# Side-chain replacements in a minibinder against a PadR family regulator

The target was a DNA-binding PadR family transcriptional regulator from Actinomycetes, or possibly one domain of it: MPQNALDNPLVLPMLGLLVESPRHQYALLRELRTRYAFLPVKTATVYTLVQTLARQGLVAVAEEDERPEVSLTEAGFADFRERVERQLSESDPNVGARFVIALAYVGVLPRERAVRLLRDRADALRADRRALAETIGKAGLAELQMVEAHFLESRLRHDAGWLTRLATRLEAGELD

The starting design was a 75-residue minibinder: MTKLERDVEKMKEFAREEIRQLVREAKGPGENDRIIFAAIELFQEYARRNGVDTRKYGRRIAYAAARFADELIAQ

Here is the predicted structure of the unmutated complex.
Amino acid sequence: MPQNALDNPLVLPMLGLLVESPRHQYALLRELRTRYAFLPVKTATVYTLVQTLARQGLVAVAEEDERPEVSLTEAGFADFRERVERQLSESDPNVGARFVIALAYVGVLPRERAVRLLRDRADALRADRRALAETIGKAGLAELQMVEAHFLESRLRHDAGWLTRLATRLEAGELD
Amino acid sequence: MTKLERDVEKMKEFAREEIRQLVREAKGPGENDRIIFAAIELFQEYARRNGVDTRKYGRRIAYAAARFADELIAQ
Repeated sequence: MPQNALDNPLVLPMLGLLVESPRHQYALLRELRTRYAFLPVKTATVYTLVQTLARQGLVAVAEEDERPEVSLTEAGFADFRERVERQLSESDPNVGARFVIALAYVGVLPRERAVRLLRDRADALRADRRALAETIGKAGLAELQMVEAHFLESRLRHDAGWLTRLATRLEAGELD
Repeated sequence: MTKLERDVEKMKEFAREEIRQLVREAKGPGENDRIIFAAIELFQEYARRNGVDTRKYGRRIAYAAARFADELIAQ
């Protein structure tokens, strides 16, 4: 059985919605499209992922009324927590959908753990920014000749600062 | 205090003793996920019984349950 079926970027947000409440399968699809419009959310993919999650014991599907309700299991919650931590911690310099989706659930983690993960990520982004700044300086090229590098350097600086401020506010109890 | 904030305080009262028992029975931090999930389920049960809209407030309720469980684990 290919284990890559659960590498789909929709898995974390599907589990997250089920942490929030059990949902009928159709409602899950609709909510994913509403909250995560920046992801390709196809009907067949969501339904196949529900079946795969159920086979792995991560969700339960109740089909008694022809309207299957999906709920999270204890194993599913543990897997969800691990995915949140892993995707917040990934050192992929391309901060993208995986990080943003995990950030939506940072508040489910213990406060001290969430603060540490956010600060560690910000530090990694700052290191990436410094390395990129060194590359730009050594190249000695006109700004337009490396405009994509300048864009990325600016984005790395912004993201690191934003995450540092978020971690500080979370530590102080300022976020609900 | 908003209505949701009042309901969350009642969820804590509803869940407190069962979560304390799970914390006492825990054999180490490896059981923390189970305790947190139990708190989330208890808050959802209160919401179901008392008409609190989990489709609208589910993330806030889950965060509140996780924070509540963390507080009891730390005691």

Two binder helices covered the site. Helix 2 lay against target residues L72, T73, E74, F77 and R81, and reached the backbone of V19 and E20. Helix 3 ran along the target's stretch from A104 to R111.

All structures and binding effects described here were computed, and none was measured. Each candidate was made from the running best, initially the starting design, and compared with it.

## 1. I36V

Binder residue I36, in helix 2, rested against the target's F77. The takeaway for I36V was that predicted binding improved greatly, and this candidate became the running best.

V36 still met F77, while the binder's D33 gained a contact with target A78. Valine is one carbon smaller than isoleucine and may have let the helix settle closer, although the contacts alone did not explain so large a gain.

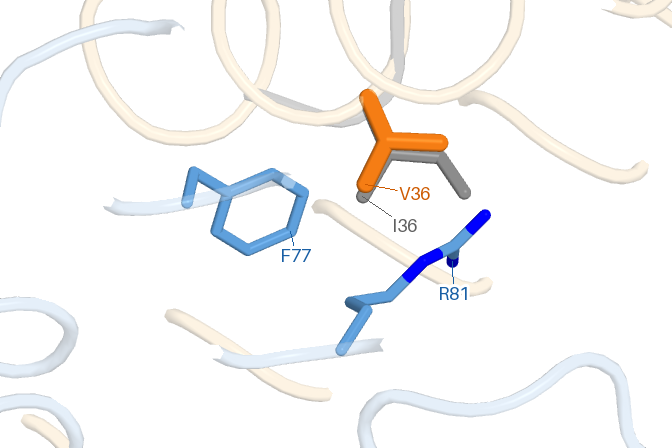
I36V beside target F77 and R81, with the old side chain in gray, the new one in orange and target residues in blue. In every panel, a dashed line is a polar contact in that particular model; the discussion ignores those that don't recur across predictions.

## 2. I40L/A62M

The binder's I40, in helix 2, touched target F77, and its A62, in helix 3, grazed target V19. I40L/A62M was predicted to make a looser binder than the running best and was set aside.

L40 kept the F77 contact, and M62 reached target V19, F80, Y105 and V108, but binder R59 lost its contact with Y105. Methionine may have crowded the site despite touching more of it, though its effect could not be separated from that of leucine.

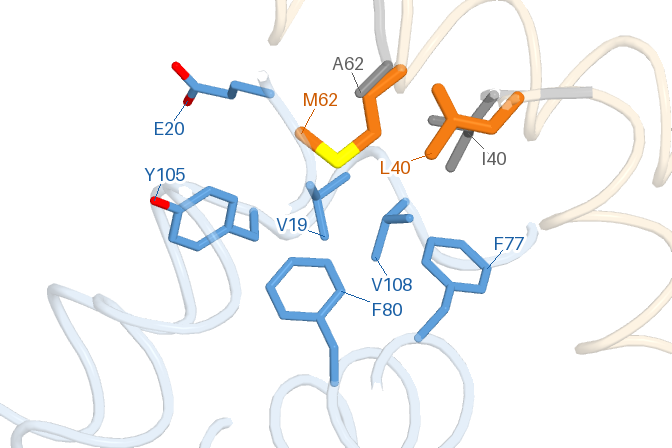
A62M and I40L with target V19, E20, F77, F80, Y105 and V108.

## 3. D33E

In helix 2, binder D33 touched target A78 and formed a salt bridge with target R81. Following D33E, the binder was expected to bind about as strongly as before, so the running best stood.

E33 lay against target F77, A78 and R81 without the salt bridge. Elsewhere, binder Y63 and R67 gained hydrogen bonds to the backbone of target G107, while binder Q44 lost its bond to target E20. These changes may have offset one another.

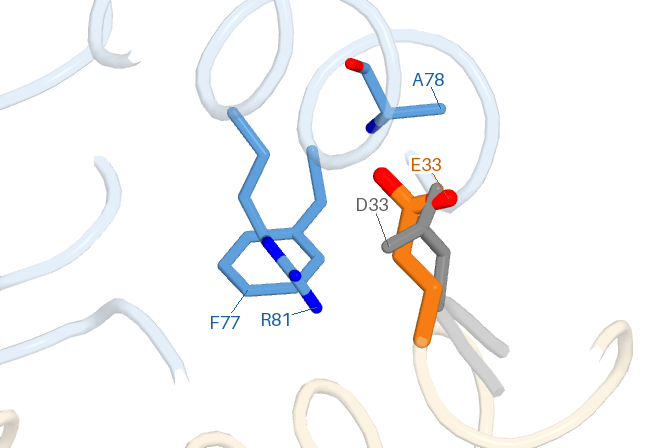
D33E with target F77, A78 and R81.

## 4. D33G/D70N

This candidate replaced two binder aspartates: D33, paired with target R81, and D70, which touched target P110 from helix 3. In the model, D33G/D70N appeared to leave the binder no better or worse at binding, and it was not retained.

G33 only brushed target F77 and R81, N70 stayed on P110, and binder T54 gained a hydrogen bond to target S21. The salt bridge seemed dispensable, unless the other changes masked its loss.

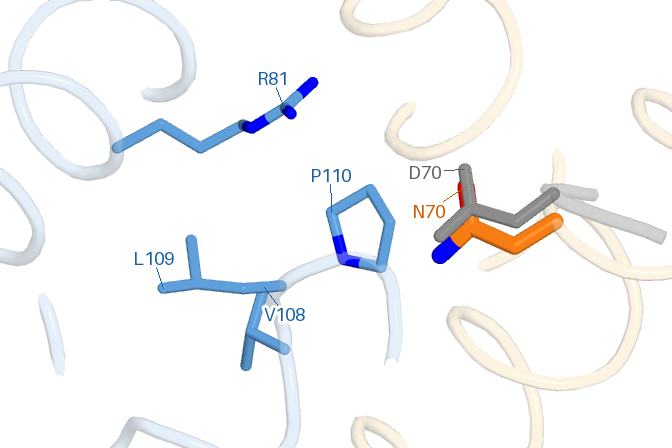
D70N with target R81, V108, L109 and P110.

## 5. D70Y

The binder's D70 had only the target's P110 as a partner. With D70Y in place, the target was predicted to be engaged better than by the running best, and the replacement was carried forward.

Y70 lay across target L109 and P110 and hydrogen-bonded to the backbone of V108. Binder D33 also gained a contact with target F77. The benefit could have come from these contacts or from removing a charge beside a nonpolar loop.

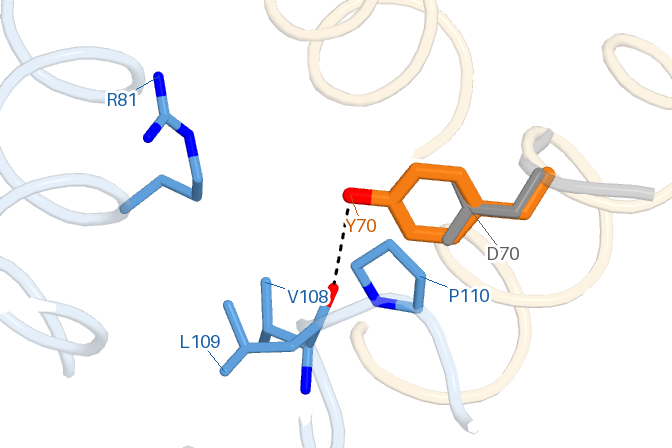
D70Y with target R81, V108, L109 and P110.

## 6. T54L/Y63F

In helix 3, binder T54 skimmed target E20 and S21. Binder Y63 contacted target Y105, G107 and V108 and hydrogen-bonded to the backbone of A104. Set against the running best, T54L/Y63F showed superior computed binding and took its place.

L54 settled on S21, while F63 kept the ring contacts without the hydrogen bond. Target D176 gained a salt bridge with binder R60 but also came near the like-charged binder E5. More nonpolar packing plausibly helped, though neither replacement could be credited alone.

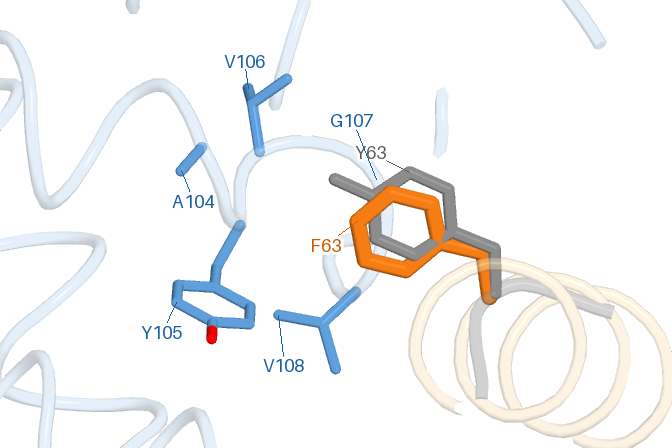
Y63F with target A104, Y105, V106, G107 and V108.

## 7. I40V

Binder I40 leaned on target F77, one helical turn from position 36. For I40V, the takeaway was that predicted binding held steady, and isoleucine was kept.

V40 no longer reached F77 and only grazed target V19, while binder R67 gained a salt bridge with target D176. Either the lost contact contributed little or the new charge pair compensated for it.

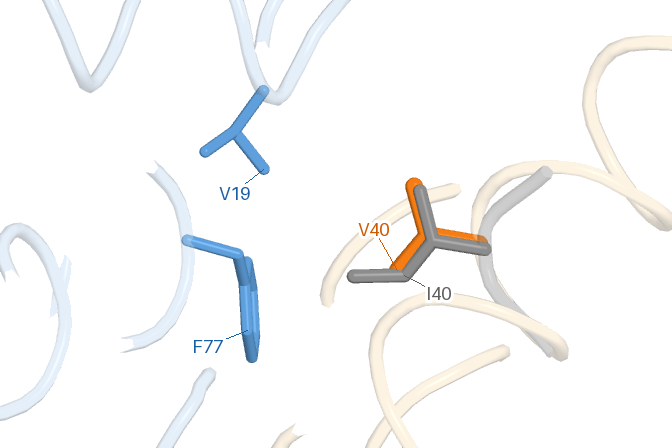
I40V with target V19 and F77.

## 8. F63M/A66L

The binder's F63 covered target Y105, G107 and V108, and its A66, a turn further along helix 3, also met V108. According to the prediction, F63M/A66L likely made the binder looser than the running best, and it was discarded.

M63 retained only G107, while L66 stayed on V108. Binder R59 lost contact with target Y105, as did binder Y70 with target L109. Loss of the broad ring, extra bulk at position 66, or both may have unseated the helix.

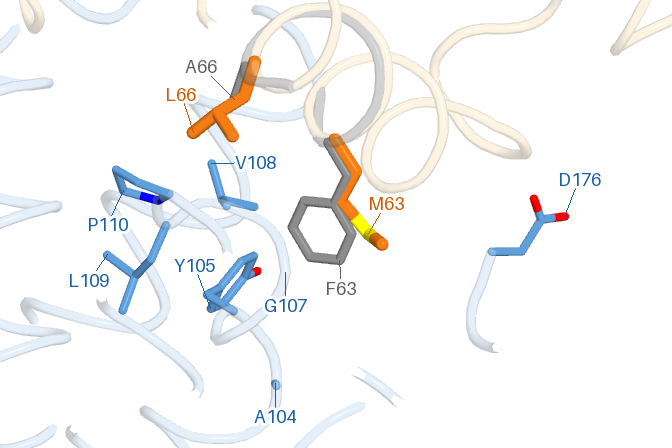
F63M and A66L with target A104, Y105, G107, V108, L109, P110 and D176.

## 9. V36R/F63I

Binder V36 sat against target F77, and binder F63 against target Y105, G107 and V108. Following V36R/F63I, the binder was predicted to bind more weakly, leaving the running best unchanged.

R36 touched target F77 and P110 but brought a positive charge near target R81. I63 reached only G107, and binder R59 lost its hydrogen bond to target A104. Charge repulsion and reduced packing were both plausible causes.

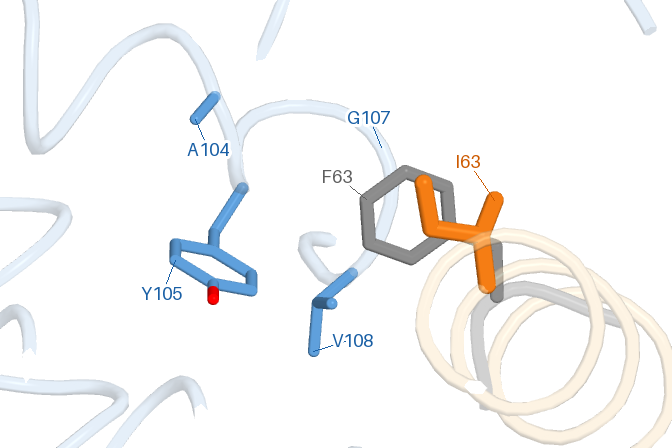
F63I with target A104, Y105, G107 and V108.

## 10. R34K

Binder R34, in helix 2, lay against target E74. In the model, R34K appeared to leave binding neither better nor worse, and arginine remained.

K34 made the same contact. Both side chains are long and positively charged, which probably made them interchangeable beside this acidic residue.

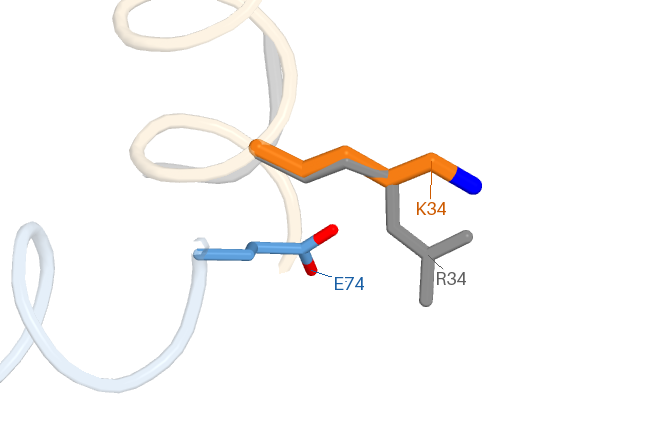
R34K with target E74.

## 11. Q44K

From helix 2, binder Q44 hydrogen-bonded to the backbone of target V19 and E20. With Q44K in place, the target was predicted to be engaged about as well as by the running best, which was retained.

K44 bonded to the backbone of target L18 and V19. Binder R67 gained bonds to the backbone of target G107 and L109, while binder R60 lost its salt bridge with target D176. Lysine, also a hydrogen-bond donor, apparently filled glutamine's role.

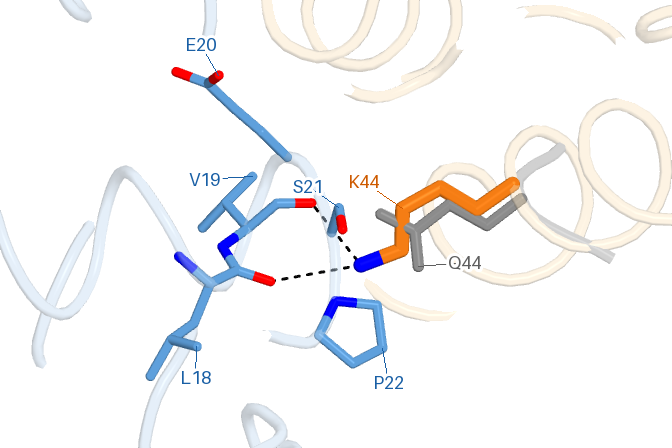
Q44K with target L18, V19, E20, S21 and P22.

## 12. R34V/F63V

The binder's R34 contacted target E74, and its F63 spanned target Y105, G107 and V108. When R34V/F63V was set against the running best, its computed binding was inferior, and it was dropped.

V34 still touched E74, but V63 kept only G107, as methionine and isoleucine had. This recurring loss suggested that the aromatic ring mattered, although each of those candidates carried a second replacement, here one that removed a charge.

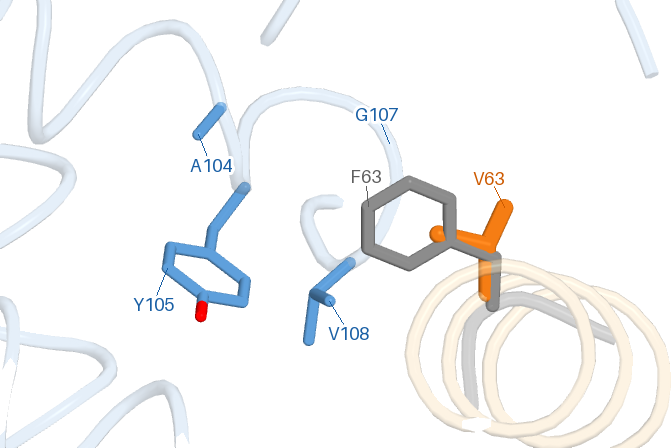
F63V with target A104, Y105, G107 and V108.

## 13. A66Q/Y70F

Binder A66 touched target V108, while binder Y70 bonded to that residue's backbone and covered target L109 and P110. The takeaway for A66Q/Y70F was that predicted binding deteriorated, so neither replacement was kept.

Q66 stayed on V108 and added a hydrogen bond to the backbone of L109. F70, lacking the hydroxyl, held only P110. Crowding at position 66 or the lost tyrosine contacts could have been responsible.

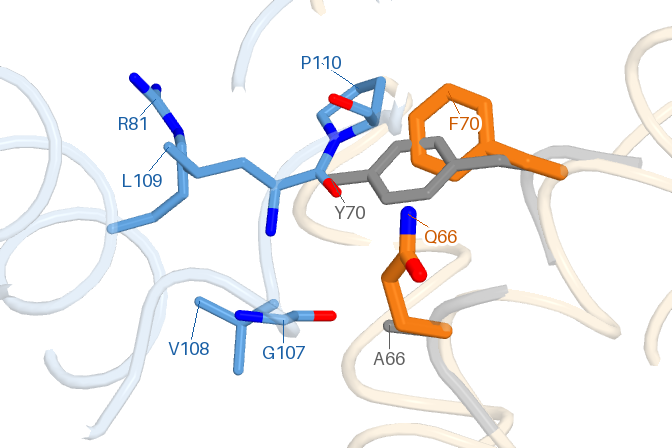
A66Q and Y70F with target R81, G107, V108, L109 and P110.

## 14. Y70G

This replacement removed the binder's Y70 side chain, which had engaged target V108, L109 and P110. Y70G was predicted to make the binder neither tighter nor looser than the running best, and tyrosine stayed.

G70 had no lasting contact with the target. Binder R67 came to rest on target R111 and took over from binder R60 as the salt-bridge partner of target D176, perhaps compensating. The tyrosine contacts thus seemed inessential, which pointed toward A66Q as the likelier liability in the preceding candidate.

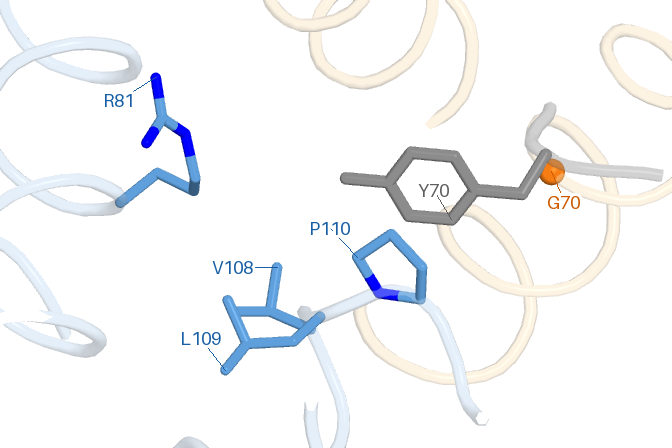
Y70G with target R81, V108, L109 and P110.

## 15. R34K/Q44H

Binder R34 met target E74, and binder Q44 bonded to the backbone of target V19 and E20. Following R34K/Q44H, the binder was expected to bind about as strongly as before, and the running best stood.

K34 and H44 preserved those interactions, suggesting that histidine could supply the hydrogen bonding of glutamine here.

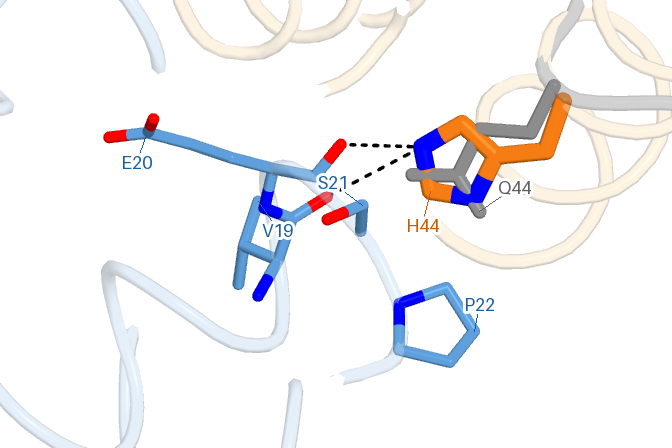
Q44H with target V19, E20, S21 and P22.

## The best design and what the predictions favored

The best design overall was candidate 6, carrying I36V/T54L/Y63F/D70Y: MTKLERDVEKMKEFAREEIRQLVREAKGPGENDRIVFAAIELFQEYARRNGVDLRKYGRRIAFAAARFAYELIAQ

Its predicted binding was far better than that of the starting design, and its interface was modelled with confidence.

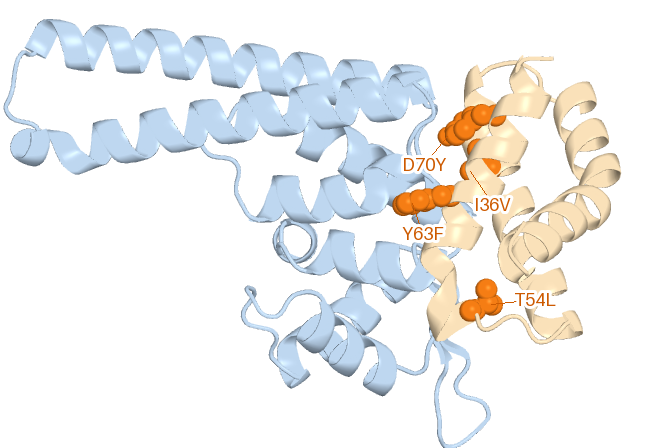
The whole final complex, with the target in pale blue, the binder in pale orange and side chains that differ from the start as orange spheres.

On helix 2, the predictions favored nonpolar packing around target F77, supplied by binder V36, F37 and I40. A compact valine at position 36 gave the clearest single gain. F37 also contacted target L72, T73 and E74 but was never varied. Other binder positions were more tolerant: 33 accepted glutamate or glycine, 34 lysine, 40 valine, and 44 the hydrogen-bond donors lysine and histidine.

On helix 3, they favored an aromatic ring at binder position 63 against target Y105, G107 and V108, with small alanines at 62 and 66 and leucine at 54. These preferences all rested on paired replacements. At binder position 70, tyrosine outperformed aspartate, although glycine later served about as well.

The features to avoid were those that accompanied weaker predicted binding: arginine at binder position 36 near target R81, larger side chains at 62 or 66, and a nonaromatic residue at 63.